# Mutating a minibinder against a ChsH2 zinc ribbon protein

An exposed β-strand poses a particular chemical problem: a partner has to meet its backbone hydrogen bonds in register while fitting the greasy and charged side chains around it. Our target, a ChsH2 rubredoxin-like zinc ribbon domain-containing protein from Nitrososphaerota, presents such a strand, flanked by hydrophobic residues and loops. All structures and binding changes here are computed predictions, not observations.

Target sequence: MKKGKFMVPTCISCGSKVWPPSHRCPYCLSKTSLKKIETTGILLEFSSSHIKGKEGVFGLIEMSGIKLIGSFGTPQLKEGMKVKMTRCGVRPDGTAFYSFAPAKA

Starting minibinder, 81 residues: QNSKGGISFRLSRSMSPLEVIRLGMSIAQAVGSKKAYRFFERFANDSEKADSFVRELRRKSKSKDKSKFLIKFTNGNVIAQ

Backbone model:
């Protein structure tokens, strides 16, 4: 998916990857520029959302030097498993979403 | 009060306050809460407030694993656990 290309702000001075996206590095305050990263990672933890209208399974993923929260289409998950981003995009209200699935089940 | 009416994660107490704040922003983004996102974003630029907030979250946590603490969101609000 063309608009599913995943880019991460990376500090031009110290090289730190910044997530959620920011124009400034929170560690050294230099500017950031977007870089493509690998979207395969490790599932550190997962939890079910019971927020009305946003029910589902969400996981904490570590990938390529960042940690982020993404959604899963299955509750069949295990801490430590490999996962891969399958889709990303922007919701109608302008917020981003990131979908993941187990990698090489 | 685990994740009824919301979502929660168990986080390592070794995470820096800034890392916790930015993860809170990521959770808010995932659940589509701009209110919660802006709440955390205010702490991302103020290390003293971030440290104070995260210390309070850790103090109120009832996690059995003392190396971990809970962060919980309900109805787009942030709740210390």
């Amino acid at each position: 998916m063309k608009k599913g290309k995943f880019m991460v702000p990376t500090c031009i001075s110290c090289g730190s990857k910044v997530w959620p996206p920011s124009h400034r590095c929170p560690y050294c305050l230099s500017k950031t520029s977007l870089k493509k990263i690998e979207t395969t990672g490790i599932l550190l933890e997962f939890s079910s959302s019971h927020i009305k209208g946003k029910e589902g399974v969400f996981g904490l993923i570590e990938m390529s030097g960042i940690k982020l929260i993404g959604s899963f289409g299955t509750p069949q998950l295990k801490e430590g498993m490999k996962v891969k981003m399958t889709r990303c995009g922007v919701r109608p209200d302008g917020t981003a979403f990131y979908s993941f699935a187990p990698a090489k089940a | 009060q685990n994740s009824k009416g919301g979502i929660s994660f168990r986080l390592s107490r070794s995470m820096s306050p800034l890392e916790v704040i930015r993860l809170g922003m990521s959770i808010a983004q995932a659940v589509g809460s701009k209110k919660a996102y802006r709440f955390f974003e205010r702490f991302a630029n103020d290390s003293e407030k971030a440290d104070s907030f995260v210390r309070e979250l850790r103090r109120k946590s009832k996690s059995k694993d003392k190396s971990k603490f809970l962060i919980k969101f309900t109805n787009g609000n942030v709740i210390a656990q």

Initially, the binder's first strand and the loop before it run along target residues E45 to H50, with binder F9 reaching toward the target's F58, L60 and I69. The binder's first helix also covers that patch and extends to the target's W19, P20, P26 and Y27. Each trial mutates the incumbent, the best design so far, and is compared with it.

## Trial 1: F9T+L23I+A30Y+N75W

The F9T+L23I+A30Y+N75W variant is predicted to bind less avidly than the starting design. Threonine at strand position 9 touches only target E45, giving up phenylalanine's reach across the hydrophobic patch. In the helix, I23 leaves target L60 and I69 for K67. The binder's Y30 and W75 add packing, but apparently too little to compensate.

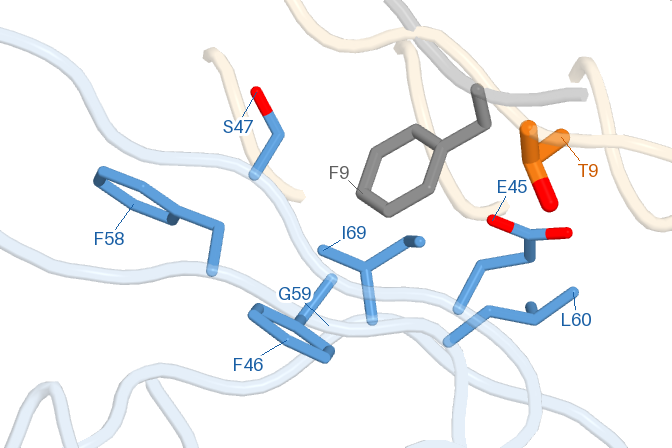
F9T beside target E45, F58, L60 and I69, with the old side chain gray, the new one orange and target residues blue. Throughout, dashed lines are the polar contacts of just the one model drawn; some don't hold up in repeat predictions, and the text doesn't count them.

## Trial 2: I27L

With I27L, the binder is predicted to bind better. Both isomers pack on target I69 from the first helix, but leucine branches farther from the backbone and generally suits a helix better, which may ease the fit. Elsewhere, binder R10 gains a salt bridge to target E45, and binder L23 reaches target L68. I27L is carried forward.

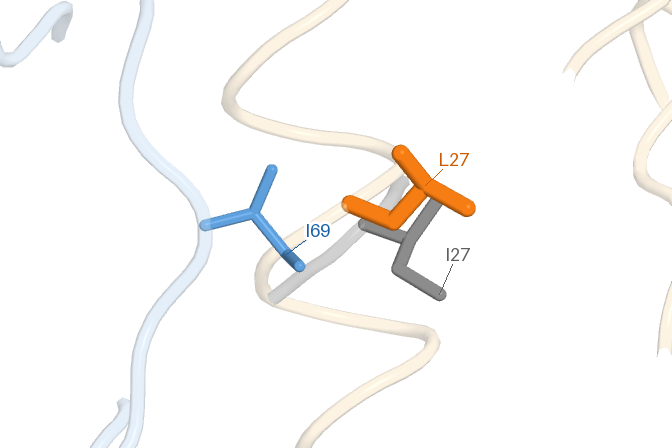
I27L next to target I69.

## Trial 3: F9Y+A30L+S33T

F9Y+A30L+S33T greatly weakens predicted affinity, and the model cannot place the binder reliably. In the incumbent, F9 and A30 both lie against target F58 and I69, while loop residue S33 only grazes target K54. A buried hydroxyl at 9 or a leucine at 30 could disturb that packing, though the trial cannot separate them.

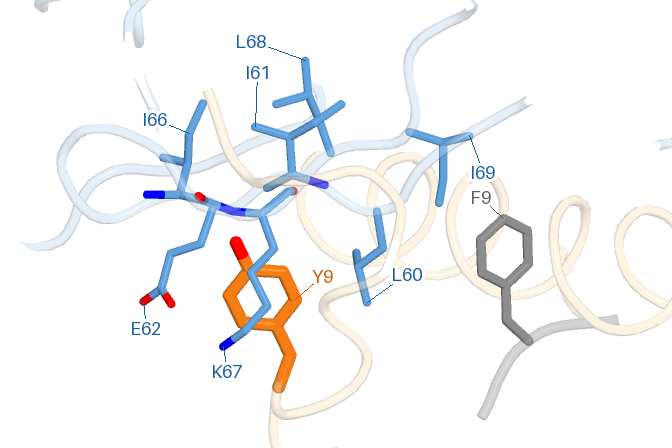
F9Y laid onto the earlier design's pose, near target L60, E62, K67 and I69.

## Trial 4: F9A+Q29R+A30V

F9A+Q29R+A30V seems to hurt modelled binding badly, again leaving no trustworthy complex. Alanine removes the ring that covered the target's hydrophobic patch. The other mutations alter helix residues whose backbones hydrogen-bond to target R91, and β-branched valine is a poor helix former. A cavity and a strained helix are both plausible.

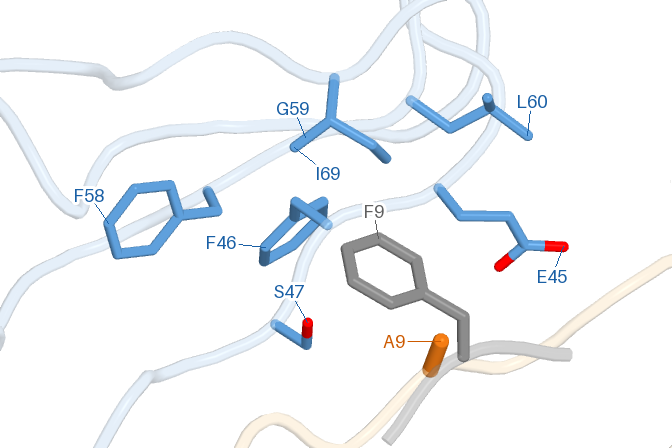
F9A among target F46, F58, L60 and I69.

## Trial 5: F9N+L27Y+V31L+N75H

With F9N+L27Y+V31L+N75H, affinity is expected to decrease. Polar N9 finds no stable partner where phenylalanine packed, the binder shifts, and its G6 loses the backbone pairing with target H50. The binder's Y27 adds contact with target F58, L31 hydrogen-bonds to target K54, and H75 moves from target I51 to S49. These gains seem not to replace a well-seated strand.

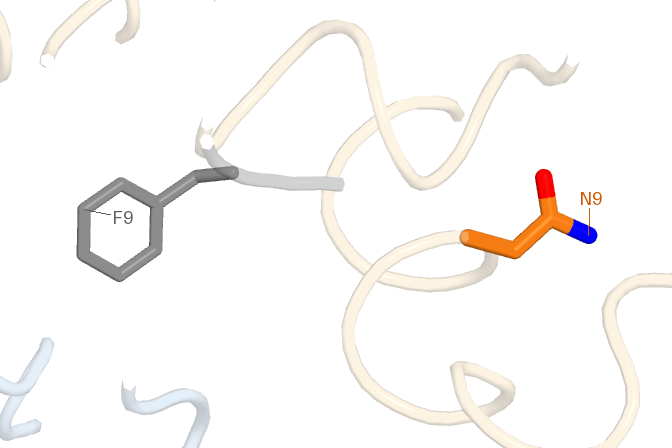
F9N with the old binder laid onto the new pose, and no target residue close enough to draw.

## Trial 6: V31I

The V31I variant is predicted to bind about as well as the incumbent. At this end of the first helix, either side chain packs on target K54 and F58. The extra carbon finds no new partner, and valine stays.

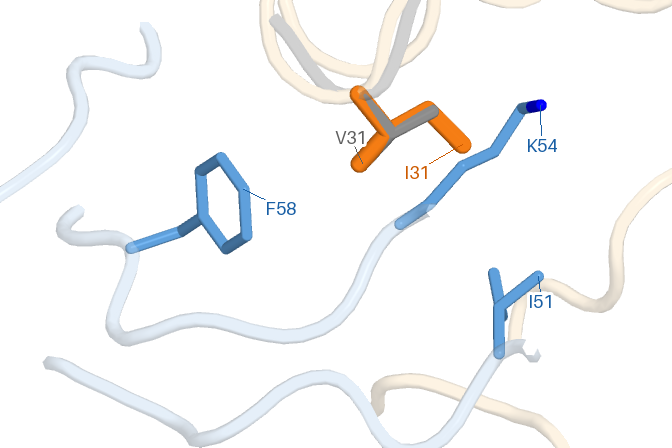
V31I beside target I51, K54 and F58.

## Trial 7: S8I+E48K+I71V

If we make S8I+E48K+I71V, the binder is expected to bind better. Position 8 keeps its backbone hydrogen bond to target S47, and isoleucine's preference for strands may steady that pairing. Binder positions 48 and 71 have no lasting target contact before or after, while the binder's G32 and S33 now engage target K54. No mutation can be credited alone, and all three are kept.

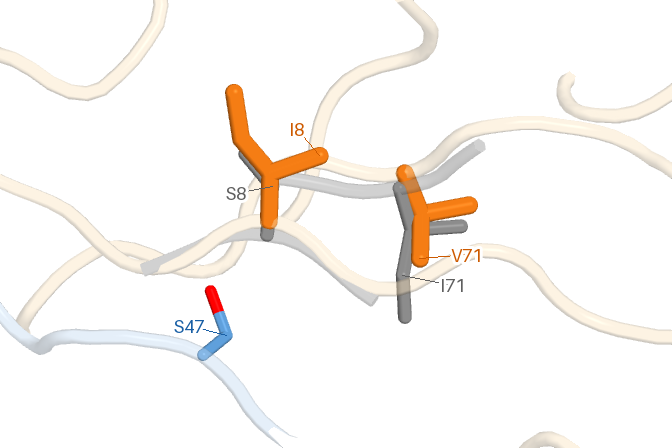
S8I and I71V, with target S47.

## Trial 8: L18Q

L18Q leaves predicted affinity about where it was. Glutamine gives up leucine's packing on target P26 and Y27, and binder R22 loses its hydrogen bonds to the backbone of target W19 and P20. I infer that this edge of the interface contributes little on balance. The incumbent keeps leucine.

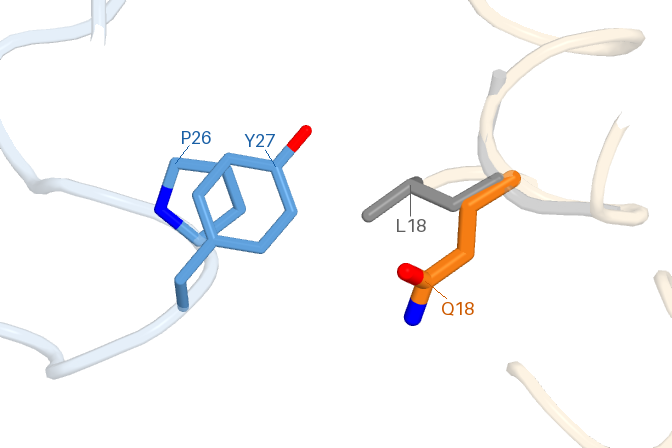
L18Q near target P26 and Y27.

## Trial 9: L18Q+K64S+K68R

L18Q+K64S+K68R seems not to matter for modelled binding. The same edge contacts go, along with the packing of binder M25 on target P20. Binder positions 64, in a loop, and 68, in the second strand, make no persistent target contact with either side chain. Nothing is carried forward.

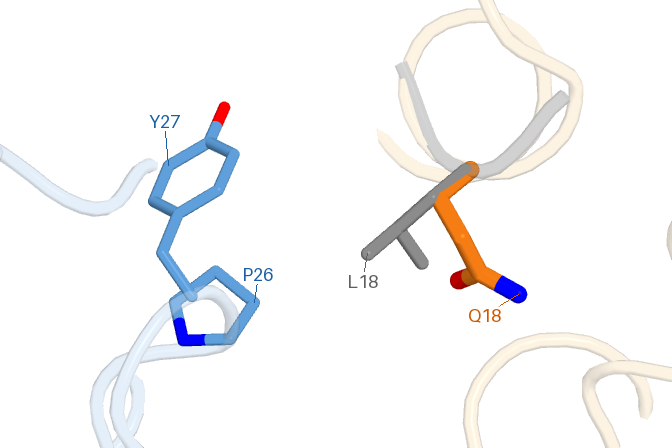
L18Q in the triple variant, near target P26 and Y27.

## Trial 10: G5F+I7T+L23N

With G5F+I7T+L23N, computed affinity falls steeply, and no credible pose emerges. In the incumbent, G5 pairs with the backbone of target H50, I7 packs on target S47 to S49 and F58, and L23 covers target L60 and I69. Restricting the flexible glycine while making both hydrophobic residues polar plausibly undermines strand and helix together.

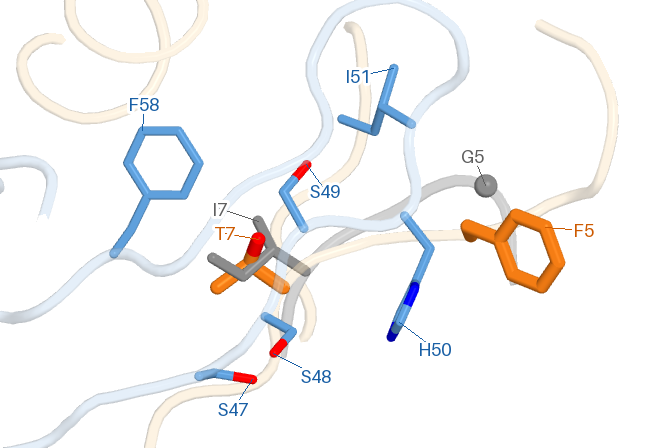
I7T and G5F near target S47 to I51 and F58.

## Trial 11: K68R

The K68R variant is expected to bind much as the incumbent does. The positive charge is conserved, and neither side chain holds a steady contact with the target in this design. The mutation is not adopted here.

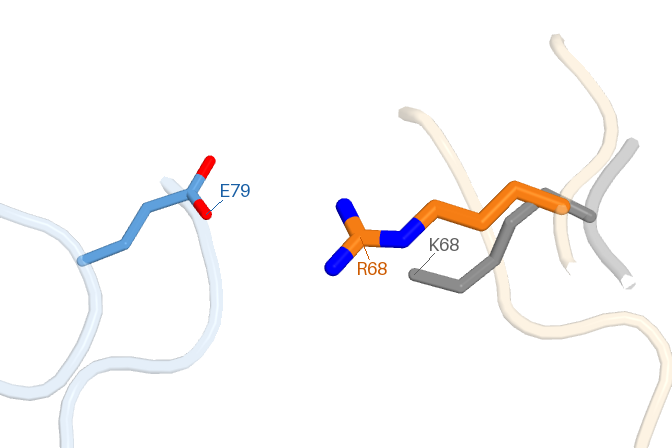
K68R with target E79.

## Trial 12: F9M+L18M+R22L+A30V

Given F9M+L18M+R22L+A30V, the binder is predicted to bind far worse, with no dependable pose. Both methionines replace hydrophobic packing residues. Leucine at 22 cannot donate arginine's hydrogen bonds to the target backbone at W19 and P20, although losing those was tolerated in trial 8. A30V, against target F58 and I69, recurs from trial 4 and is a suspect, but is never tested alone.

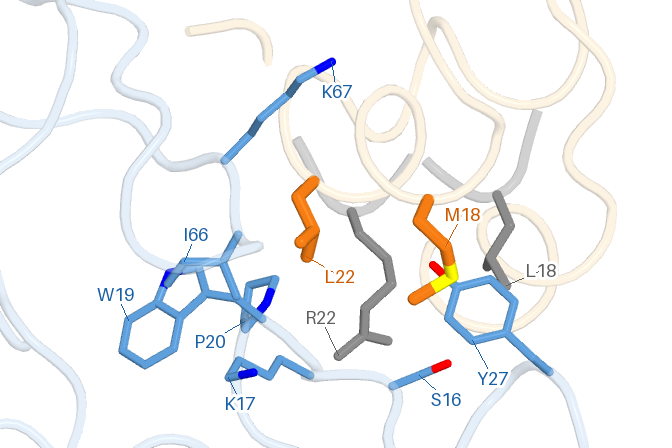
R22L and L18M laid onto the earlier design's pose, near target W19, P20 and Y27.

## Trial 13: L18I+M25V+S33G+Y37R

L18I+M25V+S33G+Y37R weakens computed affinity. Binder I18 lets go of target P26 and Y27, and G33 loses target K54. V25 still packs on target P20, while position 37 trades a glancing contact there for one with target T95. The binder's R22 and S26 also lose hydrogen bonds to the target backbone, perhaps because the added β-branched residues unsettle their helix.

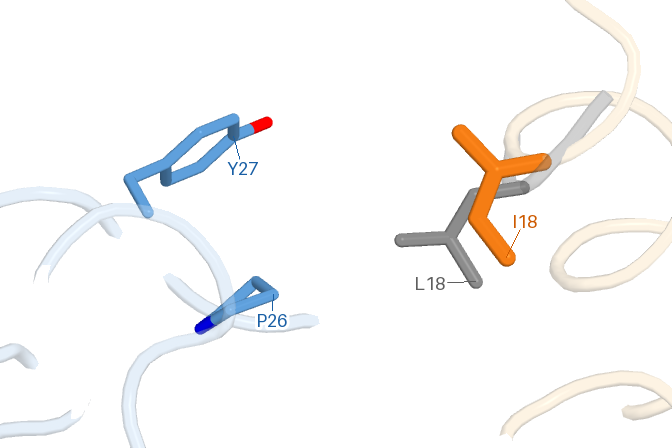
L18I near target P26 and Y27.

## Trial 14: L23P+M25F+L27F+K34Q

L23P+M25F+L27F+K34Q seems to hurt predicted binding severely. Binder P23 and F27 keep their old partners and add target K67 and I51 respectively, and F25 stays on target P20. However, Q34 loses lysine's contacts with target D93 and T95, and binder A30 leaves target I69. The contacts hardly explain so large a drop; proline may distort the helix.

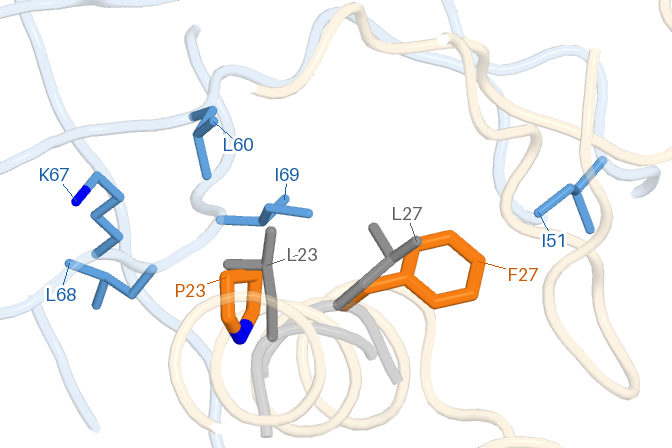
L23P and L27F beside target I51, L60, K67 and I69.

## Trial 15: G5F+I7F+I8R

With G5F+I7F+I8R, affinity is expected to drop sharply. Binder F5 merely brushes target I51 and loses glycine's backbone pairing with target H50. F7 retains most of isoleucine's packing and R8 still bonds to target S47, but binder R10 loses its backbone bond to target E45. The pairing frays at both ends, suggesting that the added bulk fits poorly.

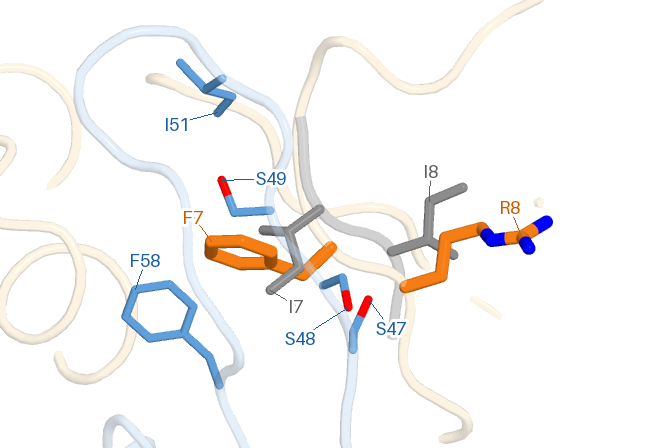
I7F and I8R along target S47, S48, S49, I51 and F58.

## Trial 16: L23V+K64S+K68R+V78A

The L23V+K64S+K68R+V78A variant is predicted to bind more avidly, and becomes the incumbent. The smaller V23 still covers target L60 and I69, while binder positions 64 and 78 remain out of contact. Salt bridges now join binder R68 to target E79 and binder E19 to target K67, though binder K34 loses its bond to target D93. K68R made no predicted difference alone, so any benefit from it seems to depend on its companions.

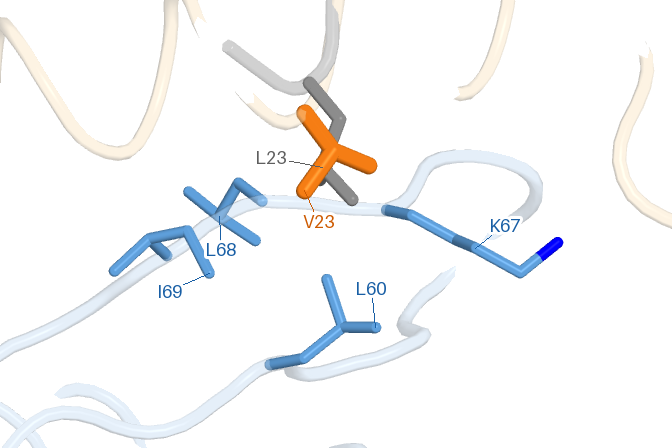
L23V beside target L60, K67, L68 and I69.

## Trial 17: F39K

If we make F39K, the binder is expected to bind worse. Neither residue at this position in the second helix has a sustained target contact, so the effect is presumably indirect, perhaps through the binder's own packing. The salt bridge from binder R10 to target E45 disappears, as does packing on target I51 and K54, although contacts with target D93 and P20 return.

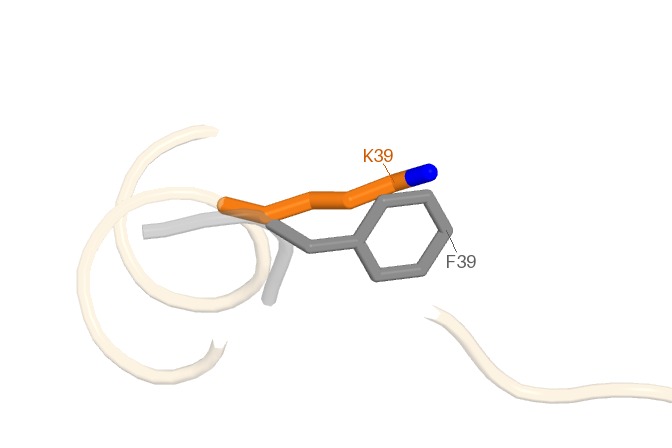
F39K, with no target residue near enough to draw.

## Trial 18: I8S+S33D+A50L

I8S+S33D+A50L lowers predicted affinity. Binder S8 keeps the backbone bond to target S47 but is a weaker strand former than isoleucine. D33 makes no salt bridge with target K54; instead, serine's packing there vanishes, along with the hydrogen bond from binder G32. Binder position 50 stays off the interface. The result fits a preference for I8 without isolating it.

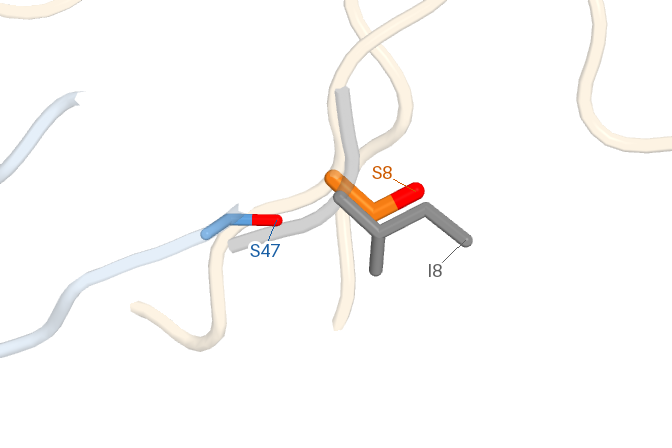
I8S opposite target S47.

## Trial 19: S3R+F9M+R10A

S3R+F9M+R10A seems to help modelled binding and is kept. Flexible, hydrophobic M9 retains phenylalanine's partners except target L60. Binder A10 preserves the backbone bond to target E45 but gives up the salt bridges to target E45 and E79, and R3 loses serine's contact with target H50. These losses do not explain the gain, but F9M evidently need not bring the collapse seen in trial 12.

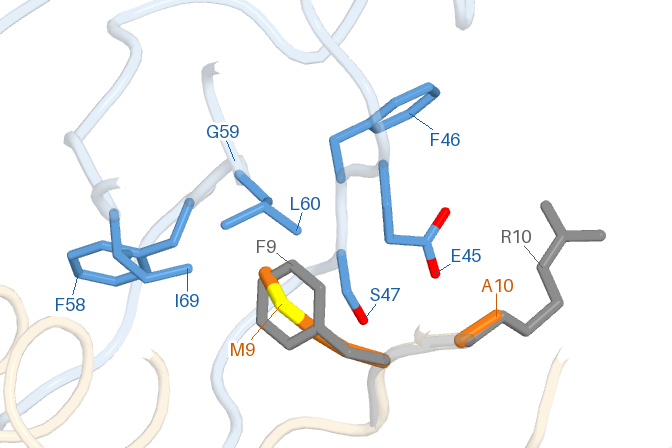
F9M and R10A beside target E45, S47, F58, L60 and I69.

## The resulting design

The best design comes from trial 19, with a confidently modelled interface and far better predicted binding than the start. It carries S3R+S8I+F9M+R10A+L23V+I27L+E48K+K64S+K68R+I71V+V78A.

Final sequence: QNRKGGIIMALSRSMSPLEVIRVGMSLAQAVGSKKAYRFFERFANDSKKADSFVRELRRKSKSSDKSRFLVKFTNGNAIAQ

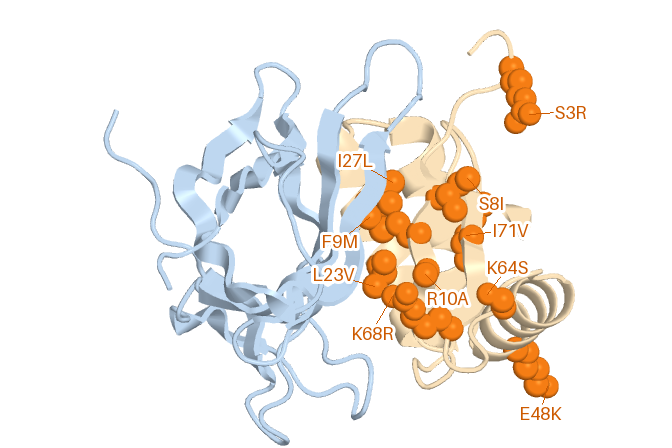
The final complex, with the target pale blue, the binder pale orange and side chains that differ from the start as orange spheres.

## What this target wants

The predictions favor continuous backbone pairing, with binder positions 6, 8 and 10 bonding to target H50, S47 and E45. They favor glycine at 5, isoleucine at 7 and 8, and a sizable nonpolar side chain, methionine or phenylalanine, at 9. Every variant with a small or polar residue at 9 fares worse, though always alongside other mutations.

From the helix, the target's F58, L60 and I69 are best covered by modest aliphatic side chains: valine or leucine at 23, leucine at 27, alanine at 30, and valine or isoleucine at 31. Around this patch, the preferred designs keep binder G32 and S33 against target K54. Salt bridges to target K67 and E79 may help, whereas the binder's R10 side chain and the packing of its L18 look dispensable.

The predictions argue against bulk at binder position 5, proline or asparagine at 23, and larger residues at 30. They also argue against treating positions away from the interface as free, since replacing F39 with lysine is costly on its own.